Mutating a minibinder against GMP synthase subunit A

The target is subunit A of glutamine-hydrolyzing GMP synthase, which releases ammonia from glutamine for the synthesis of GMP.

Target sequence: MKVLIVNNISREGPGLLKEILEENRIDYYIYDFEREKLFPSPDDYDAIFVFGGPDSANDETEKMKEEIKGVKEFLNKEVPYFGICLGLQVMVKALGGKVMKNPIKEVGWRDPQDNIFKVHLTEDGKKDPIFEGVESEFDIFQLHGETVELTSEMKLLGTGEYCKNQIVRYGKNAYGFQGHIELSSDMFYTWIREDEDLNKLDKYKLEKDYNKVRKTYESSGRKILKNFLDVSSF

The site consists of loops and short strands, mainly around target residues 98 to 104 and 160 to 165, with T147 and E149 alongside. It mixes nonpolar surfaces (M100, P103, I104, Y162) with charged side chains and accessible backbone groups. The binder is an 84-residue helical protein that meets it with its first two helices.

Starting binder: GRERMEELVEKAREAYMERQGDLDPQARERARDLLYQLYLLAQQAMDDDDDDDDALERQFEQVRRQFEEALGEARRRRRRRRRR

The two are predicted to dock like this:
Amino acid sequence: MKVLIVNNISREGPGLLKEILEENRIDYYIYDFEREKLFPSPDDYDAIFVFGGPDSANDETEKMKEEIKGVKEFLNKEVPYFGICLGLQVMVKALGGKVMKNPIKEVGWRDPQDNIFKVHLTEDGKKDPIFEGVESEFDIFQLHGETVELTSEMKLLGTGEYCKNQIVRYGKNAYGFQGHIELSSDMFYTWIREDEDLNKLDKYKLEKDYNKVRKTYESSGRKILKNFLDVSSF
Amino acid sequence: GRERMEELVEKAREAYMERQGDLDPQARERARDLLYQLYLLAQQAMDDDDDDDDALERQFEQVRRQFEEALGEARRRRRRRRRR
Repeated sequence: MKVLIVNNISREGPGLLKEILEENRIDYYIYDFEREKLFPSPDDYDAIFVFGGPDSANDETEKMKEEIKGVKEFLNKEVPYFGICLGLQVMVKALGGKVMKNPIKEVGWRDPQDNIFKVHLTEDGKKDPIFEGVESEFDIFQLHGETVELTSEMKLLGTGEYCKNQIVRYGKNAYGFQGHIELSSDMFYTWIREDEDLNKLDKYKLEKDYNKVRKTYESSGRKILKNFLDVSSF
Repeated sequence: GRERMEELVEKAREAYMERQGDLDPQARERARDLLYQLYLLAQQAMDDDDDDDDALERQFEQVRRQFEEALGEARRRRRRRRRR
């Protein structure tokens, strides 16, 4: 099994996924848009992860056009797909859906009511193998201002109070998450220092919340990522 | 026309942000979903000059009215609970 990892920006990926791949001795390649030009072929990989970034899937840049085209090729070949944040939005665009503003920008650990962001699995989500052993609601880290409209061919697996389409599936093996389940400690501290939206929040509160949720957050995220790899290895 | 839709959608978003804490979960979810519809209709108006602008504007106004009603309904429920 060989996994492709797509970093839209060097600081946003692969996080916890890298640890899981190495612990399980799974071969992987990190494609980084900041350093490389030719998007990889689906013929060389058994699964693909596409991480977040500062771009909009609606940008008419050469980078976004190449990414959407390349992801569409992976989806057409039914290579197992896992997109996070921008990776969800690129998947939806490649499949003919729309990306639009969300009513609020979801940033960090807490929603407008000062509650920790949660995803609630739908009935379809509860039955999906990637959520085996995962609670029907779990904590999630958010960093997005846009959301997706689903096509009729997509299933909603998880929802949120301020962003309806938090987790979606296309076909049997293509998944998209609006929120971040992959956050490692190093990534978290880099993001709160460098990201323009996180930078504006109280860093002490962000760190306090992270320490409060970290154990359960990482447990859920690792289970989901491992479950996806398990169902994709065959 | 279409620029007016974008201004009205942004005003609706601002109203949602001000009121969301006062809405019960069902009203908040309904208002959110209606706001998604407003975004999509405004985007559609920007994307295609050949559409029937009158029909699209009527649909936009209908959804916007439903949005305002969802915000108003939550306000009436909140007043009833506080006066118990």

All structures and binding effects here are computed by a model, and none is measured. Each round mutates the baseline, the best design so far. Below, residues numbered up to 84 belong to the binder, and higher numbers to the target.

Problem 1. What does M17->L do in helix 1?

Solution. Predicted affinity decreases sharply. M17 rests against target I104, and with leucine the model cannot place the binder reliably. The branched side chain may fit less easily than flexible methionine in this starting design.

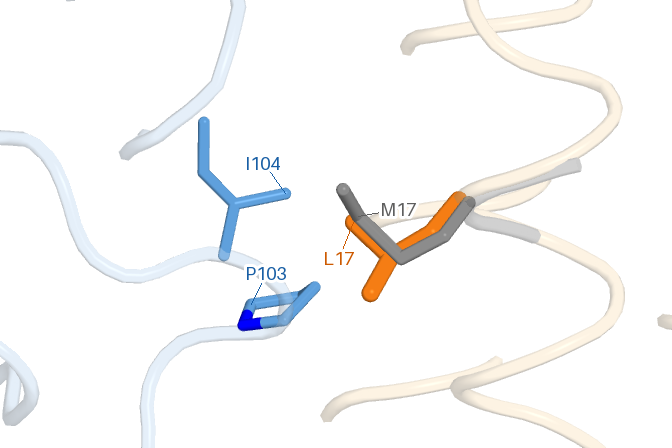
M17->L near target P103 and I104, overlaid on the earlier pose, with the old side chain gray, the new one orange and target residues blue. In every panel, a dashed line is a polar contact in that particular model; the description keeps to bonds found in a majority of the models.

Problem 2. How does Y39->N in helix 2 fare?

Solution. It outperforms the start in silico and becomes the baseline. Tyrosine lies across target M100, K101 and P103. Asparagine gives up P103, keeps the others and hydrogen-bonds to the K101 backbone, which suggests that a short amide suits this strand. Other contacts rearrange too: Y16 moves from P103 to Y162, R28 gains a hydrogen bond to Q113, and Y36 loses its bond to N102.

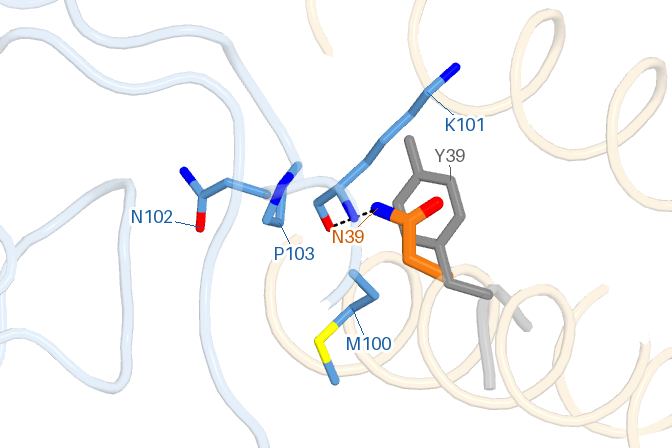
Y39->N with target M100, K101, N102 and P103.

Problem 3. What follows from Y36->W?

Solution. The mutation is predicted to be strongly deleterious. In the baseline, Y36 sits against target M100 and T147 and hydrogen-bonds to N165 and the V148 backbone. Tryptophan is larger and lacks the hydroxyl, which may be why no trustworthy complex emerges.

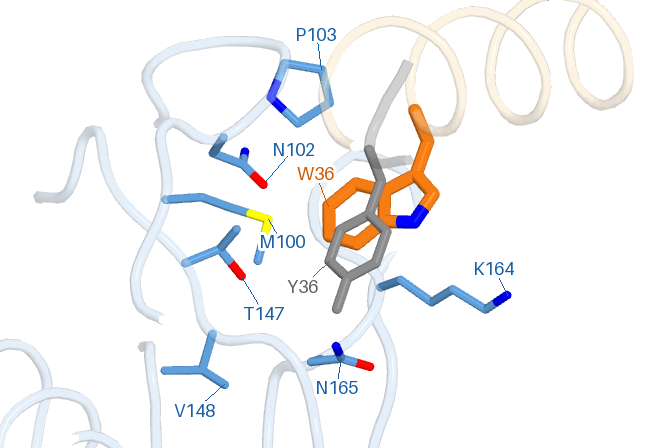
Y36->W among target M100, T147, V148 and N165.

Problem 4. How does Q20->L compare with the baseline?

Solution. It is predicted to be neutral and is not kept. Q20 both touches and hydrogen-bonds to target Y162. Leucine loses that bond but stays against the ring, reaches P112 and bonds to Q113 through its backbone. Meanwhile Y16 leaves Y162 and R28 loses its bond to Q113, so gains and losses plausibly cancel.

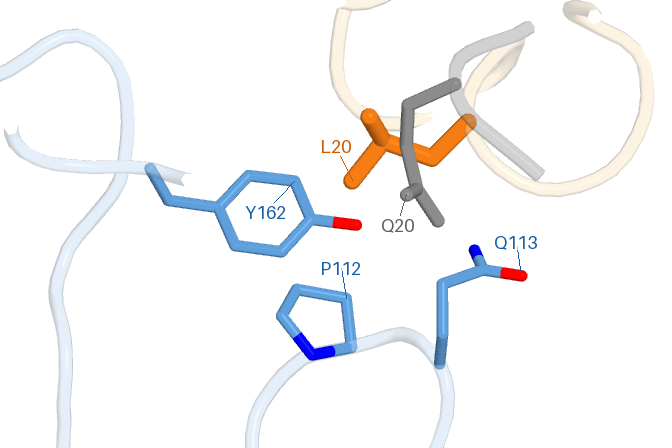
Q20->L beside target P112, Q113 and Y162.

Problem 5. What is the effect of D33->E + A74->G?

Solution. The pair is inferior by the score. Position 33 only grazes target K164 with either acid, and position 74, in helix 3, has no lasting target contact. Elsewhere R28 loses Y162, and R32 loses K164 and its bond to the G160 backbone. Glycine can destabilize a helix, but this round cannot separate the mutations.

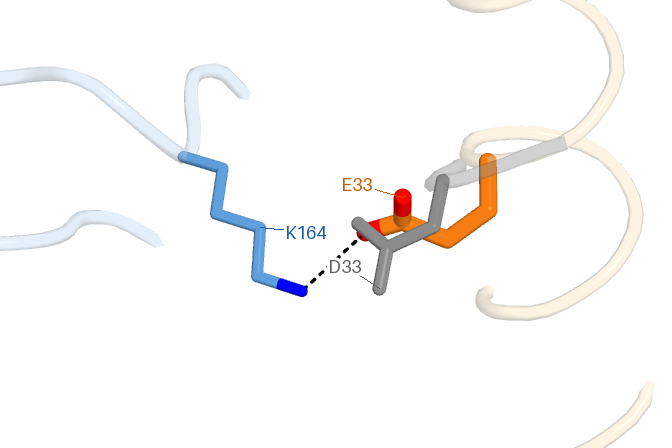
D33->E near target K164.

Problem 6. What happens with L40->V?

Solution. Predicted affinity decreases steeply. L40 spans target K98, M100 and E149, whereas valine reaches only M100, and R32 also loses K164. The shorter side chain seems unable to cover this patch.

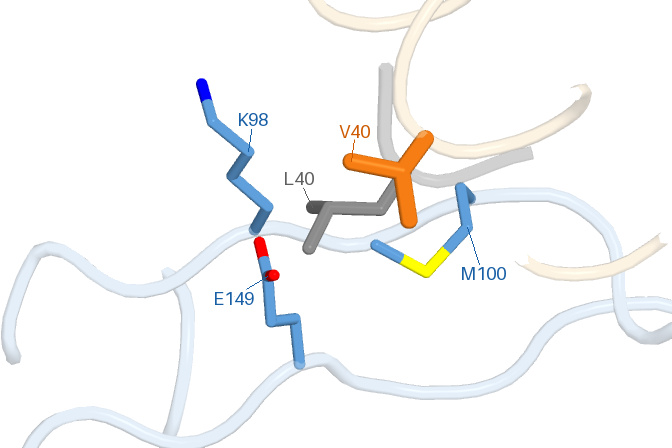
L40->V facing target K98, M100 and E149.

Problem 7. How does D33->E + Y36->W perform?

Solution. It underperforms badly in silico, and the binding mode becomes uncertain. D33 has only a marginal contact with target K164, while Y36 supplies bonds to V148 and N165. Y36->W alone has a similar effect in round 3, so it could account for this result.

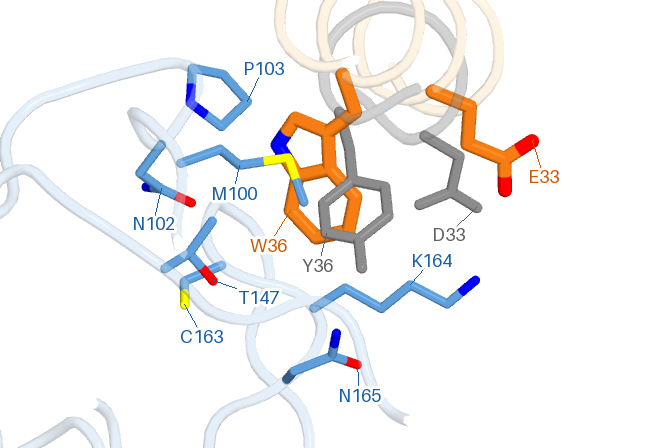
D33->E + Y36->W near target M100, T147, K164 and N165.

Problem 8. What does Y16->W + L40->H bring?

Solution. It is predicted to diminish binding greatly, with no dependable placement of the binder. Y16 loses the ring that lies against target I104 and Y162 to a bulkier one, and a polar ring replaces leucine over M100. Either change could be responsible.

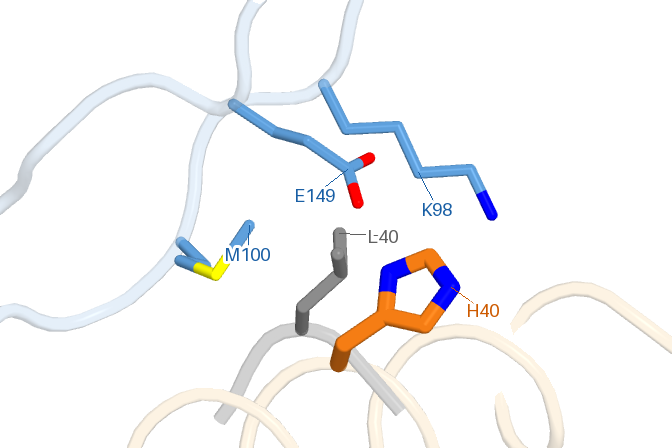
L40->H beside target K98, M100 and E149.

Problem 9. What does D33->E do alone?

Solution. It is far inferior by the score. The longer acid turns a glancing contact with target K164 into a salt bridge, yet Y16 and Q20 both lose Y162. The new ion pair apparently does not repay those losses. The contacts do not explain why the drop is milder with A74->G present.

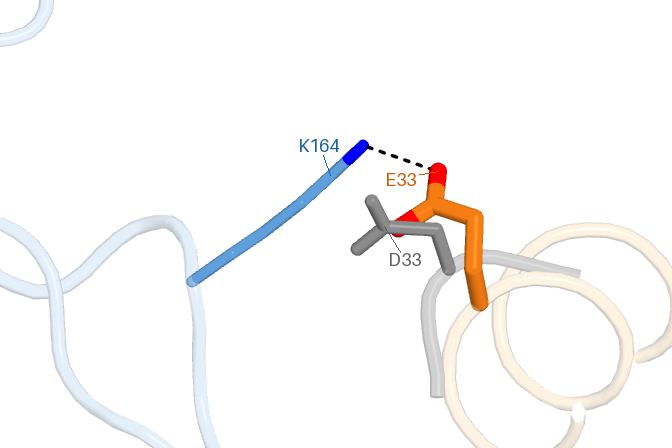
D33->E and target K164.

Problem 10. How does Y36->W + L40->Y fare?

Solution. Predicted affinity decreases markedly, and the model settles on no credible arrangement. Both mutations add bulk around target M100, which Y36 and L40 share in the baseline. Since Y36->W is damaging alone, little can be learned here about position 40.

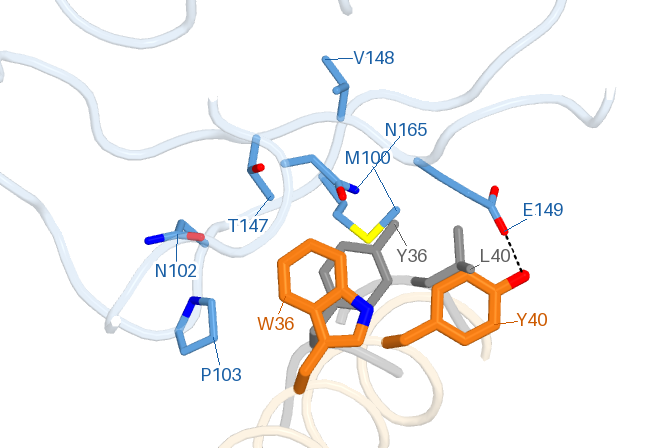
Y36->W + L40->Y around target M100, T147, V148, E149 and N165.

Problem 11. What results from R32->H + Q43->T?

Solution. The variant underperforms in silico. R32 runs along target P103, Y162 and K164 and hydrogen-bonds to the backbone of G160 and E161, while Q43 covers K98, V99 and M100. Neither shorter replacement holds a steady contact, and the binder shifts, with Y16 and Q20 slipping off Y162. Reach probably matters, though the share of each mutation is unknown.

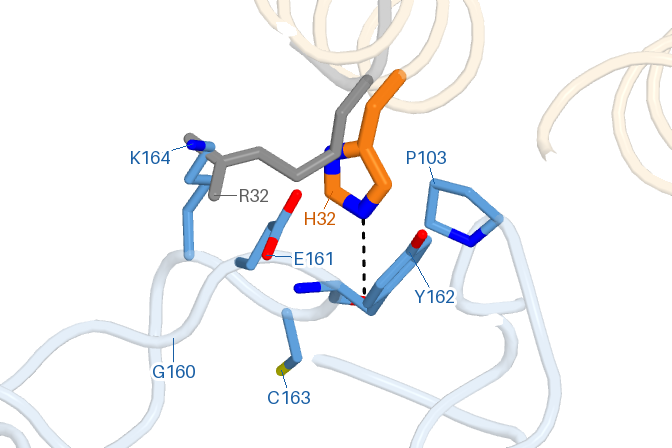
R32->H by target P103, G160, E161, Y162 and K164.

Problem 12. What is the outcome of R32->M + L35->D?

Solution. The pair is predicted to be highly deleterious and yields no reliable complex. Methionine cannot donate arginine's hydrogen bonds to the target backbone, and aspartate puts a charge where L35 meets nonpolar P103. Either is a plausible cause.

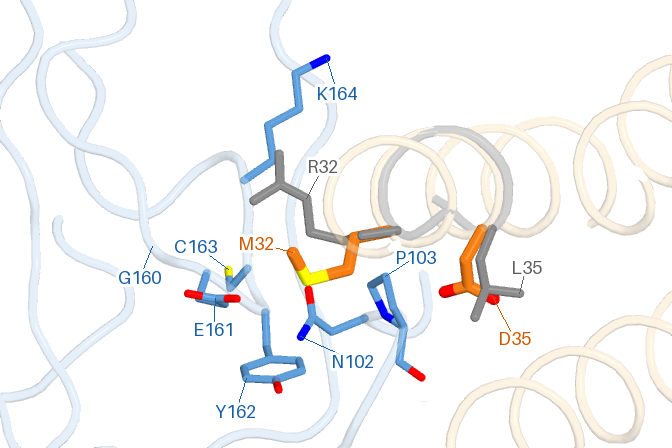
R32->M + L35->D overlaid on the earlier pose, near target P103, G160, E161 and Y162.

Problem 13. What does L40->Y do by itself?

Solution. It is predicted to diminish binding substantially. Tyrosine abandons target K98 and M100 and merely brushes E149. Y36 loses its bonds to V148 and N165, and N39 no longer lies against K101. New contacts from R13, Q20 and R28 do not compensate. Together with valine, this suggests that position 40 needs leucine's particular size and shape.

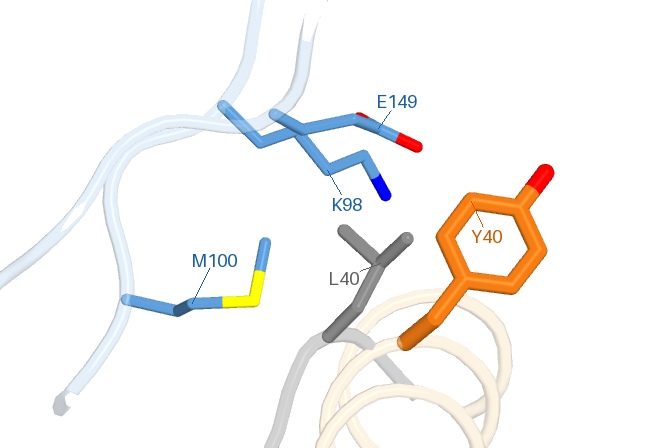
L40->Y with target K98, M100 and E149.

Problem 14. How does R28->A + Y36->F compare?

Solution. It is much inferior by the score, and its placement is unreliable. Alanine cannot make R28's salt bridge to target E161 or its bond to Q113. Phenylalanine keeps a ring at position 36 but drops the hydrogen-bonding hydroxyl. Both remove polar groups, and neither can be singled out.

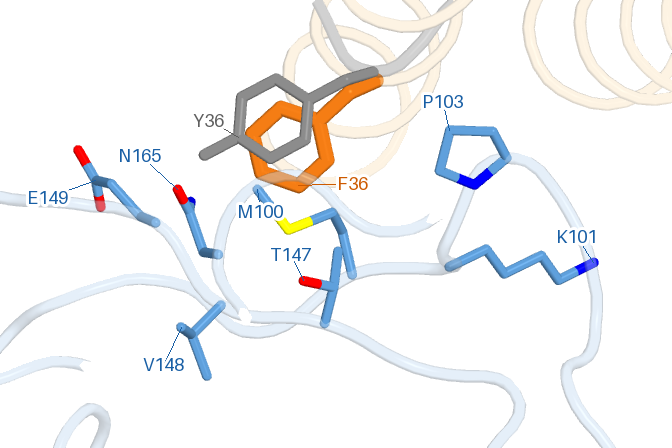
Y36->F overlaid on the earlier pose, near target M100, T147, V148 and N165.

Problem 15. What does M17->L do on the present baseline?

Solution. Predicted affinity is essentially unchanged, and methionine stays. M17 now touches target I104 and P112, and leucine retains I104. The contrast with round 1 suggests that the interface containing N39 tolerates a change that the starting one does not.

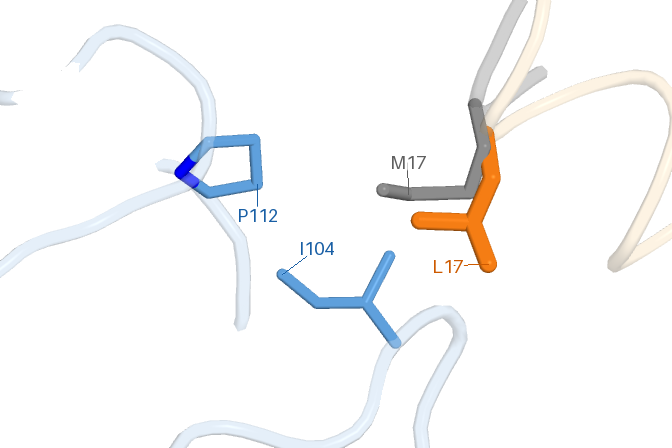
M17->L beside target I104 and P112.

Problem 16. What happens with M17->L + L40->W?

Solution. The variant underperforms heavily in silico, with no convincing docked structure. M17->L alone is neutral on this baseline, which points to tryptophan. Its large ring probably fits poorly where leucine meets target K98, M100 and E149.

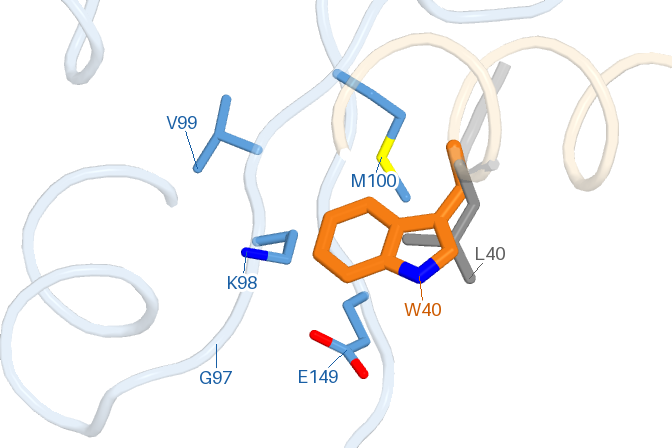
L40->W overlaid on the earlier pose, near target K98, M100 and E149.

Problem 17. What is the effect of E3->A + R13->Q?

Solution. The pair is predicted to boost binding and becomes the baseline. R13 only skims target P103, whereas glutamine settles against K101 and hydrogen-bonds to the N102 backbone. Q20 also gains P112, and Y36 gains K164. Position 3 makes no steady contact before or after. The contacts suggest a role for Q13, perhaps helped by removing a positive charge near K101, but neither mutation is tested alone.

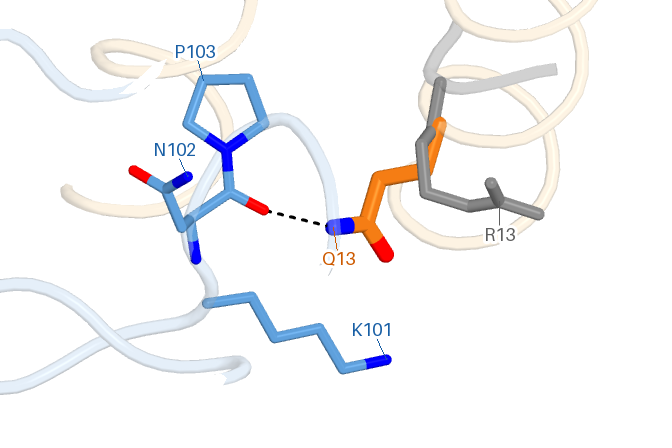
R13->Q with target K101, N102 and P103.

Problem 18. What does Q13->W do?

Solution. Predicted affinity decreases drastically, and the model can no longer position the binder with confidence. The bulky ring probably cannot reproduce glutamine's fit against target K101 and its bond to the N102 backbone. Q13 stays.

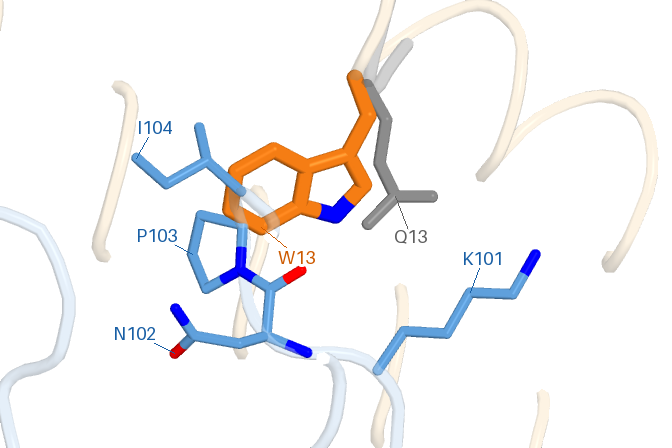
Q13->W overlaid on the earlier pose, near target K101, N102, P103 and I104.

The best design comes from round 17 and carries E3->A + R13->Q + Y39->N. It is far superior to the start by the score, and its interface is predicted with confidence.

Final binder: GRARMEELVEKAQEAYMERQGDLDPQARERARDLLYQLNLLAQQAMDDDDDDDDALERQFEQVRRQFEEALGEARRRRRRRRRR

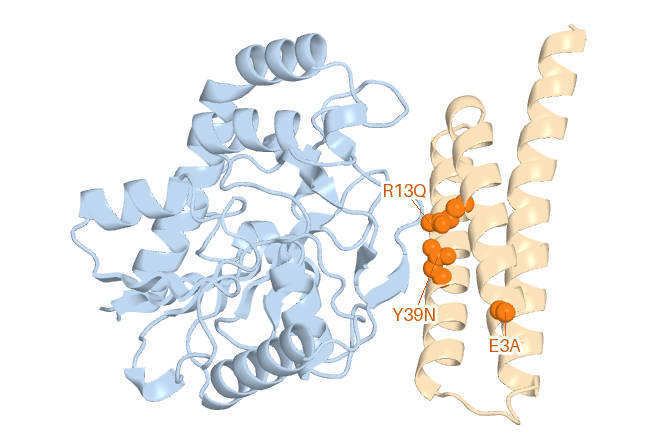
The final complex, with the target pale blue, the binder pale orange and side chains that differ from the start as orange spheres.

For this target, the predictions favor amide side chains that reach the backbone of K101 and N102: asparagine at binder position 39 and, less certainly, glutamine at 13. They favor tyrosine at 36, bonded to V148 and N165, and leucine at 40 across K98, M100 and E149. Long arginines at 28 and 32 suit the loop from G160 to K164, and L35 covers P103, though these three are only tested in paired mutations. Y16, M17 and Q20 cover I104, P112 and Y162, with leucine tolerated at 17 or 20 once N39 is present. Q43 and D47 complete the interface, the latter through a salt bridge to K98.

The predictions disfavor tryptophan at 13 or 36, valine or a ring at 40, and glutamate at 33, whose salt bridge comes with lost contacts to Y162.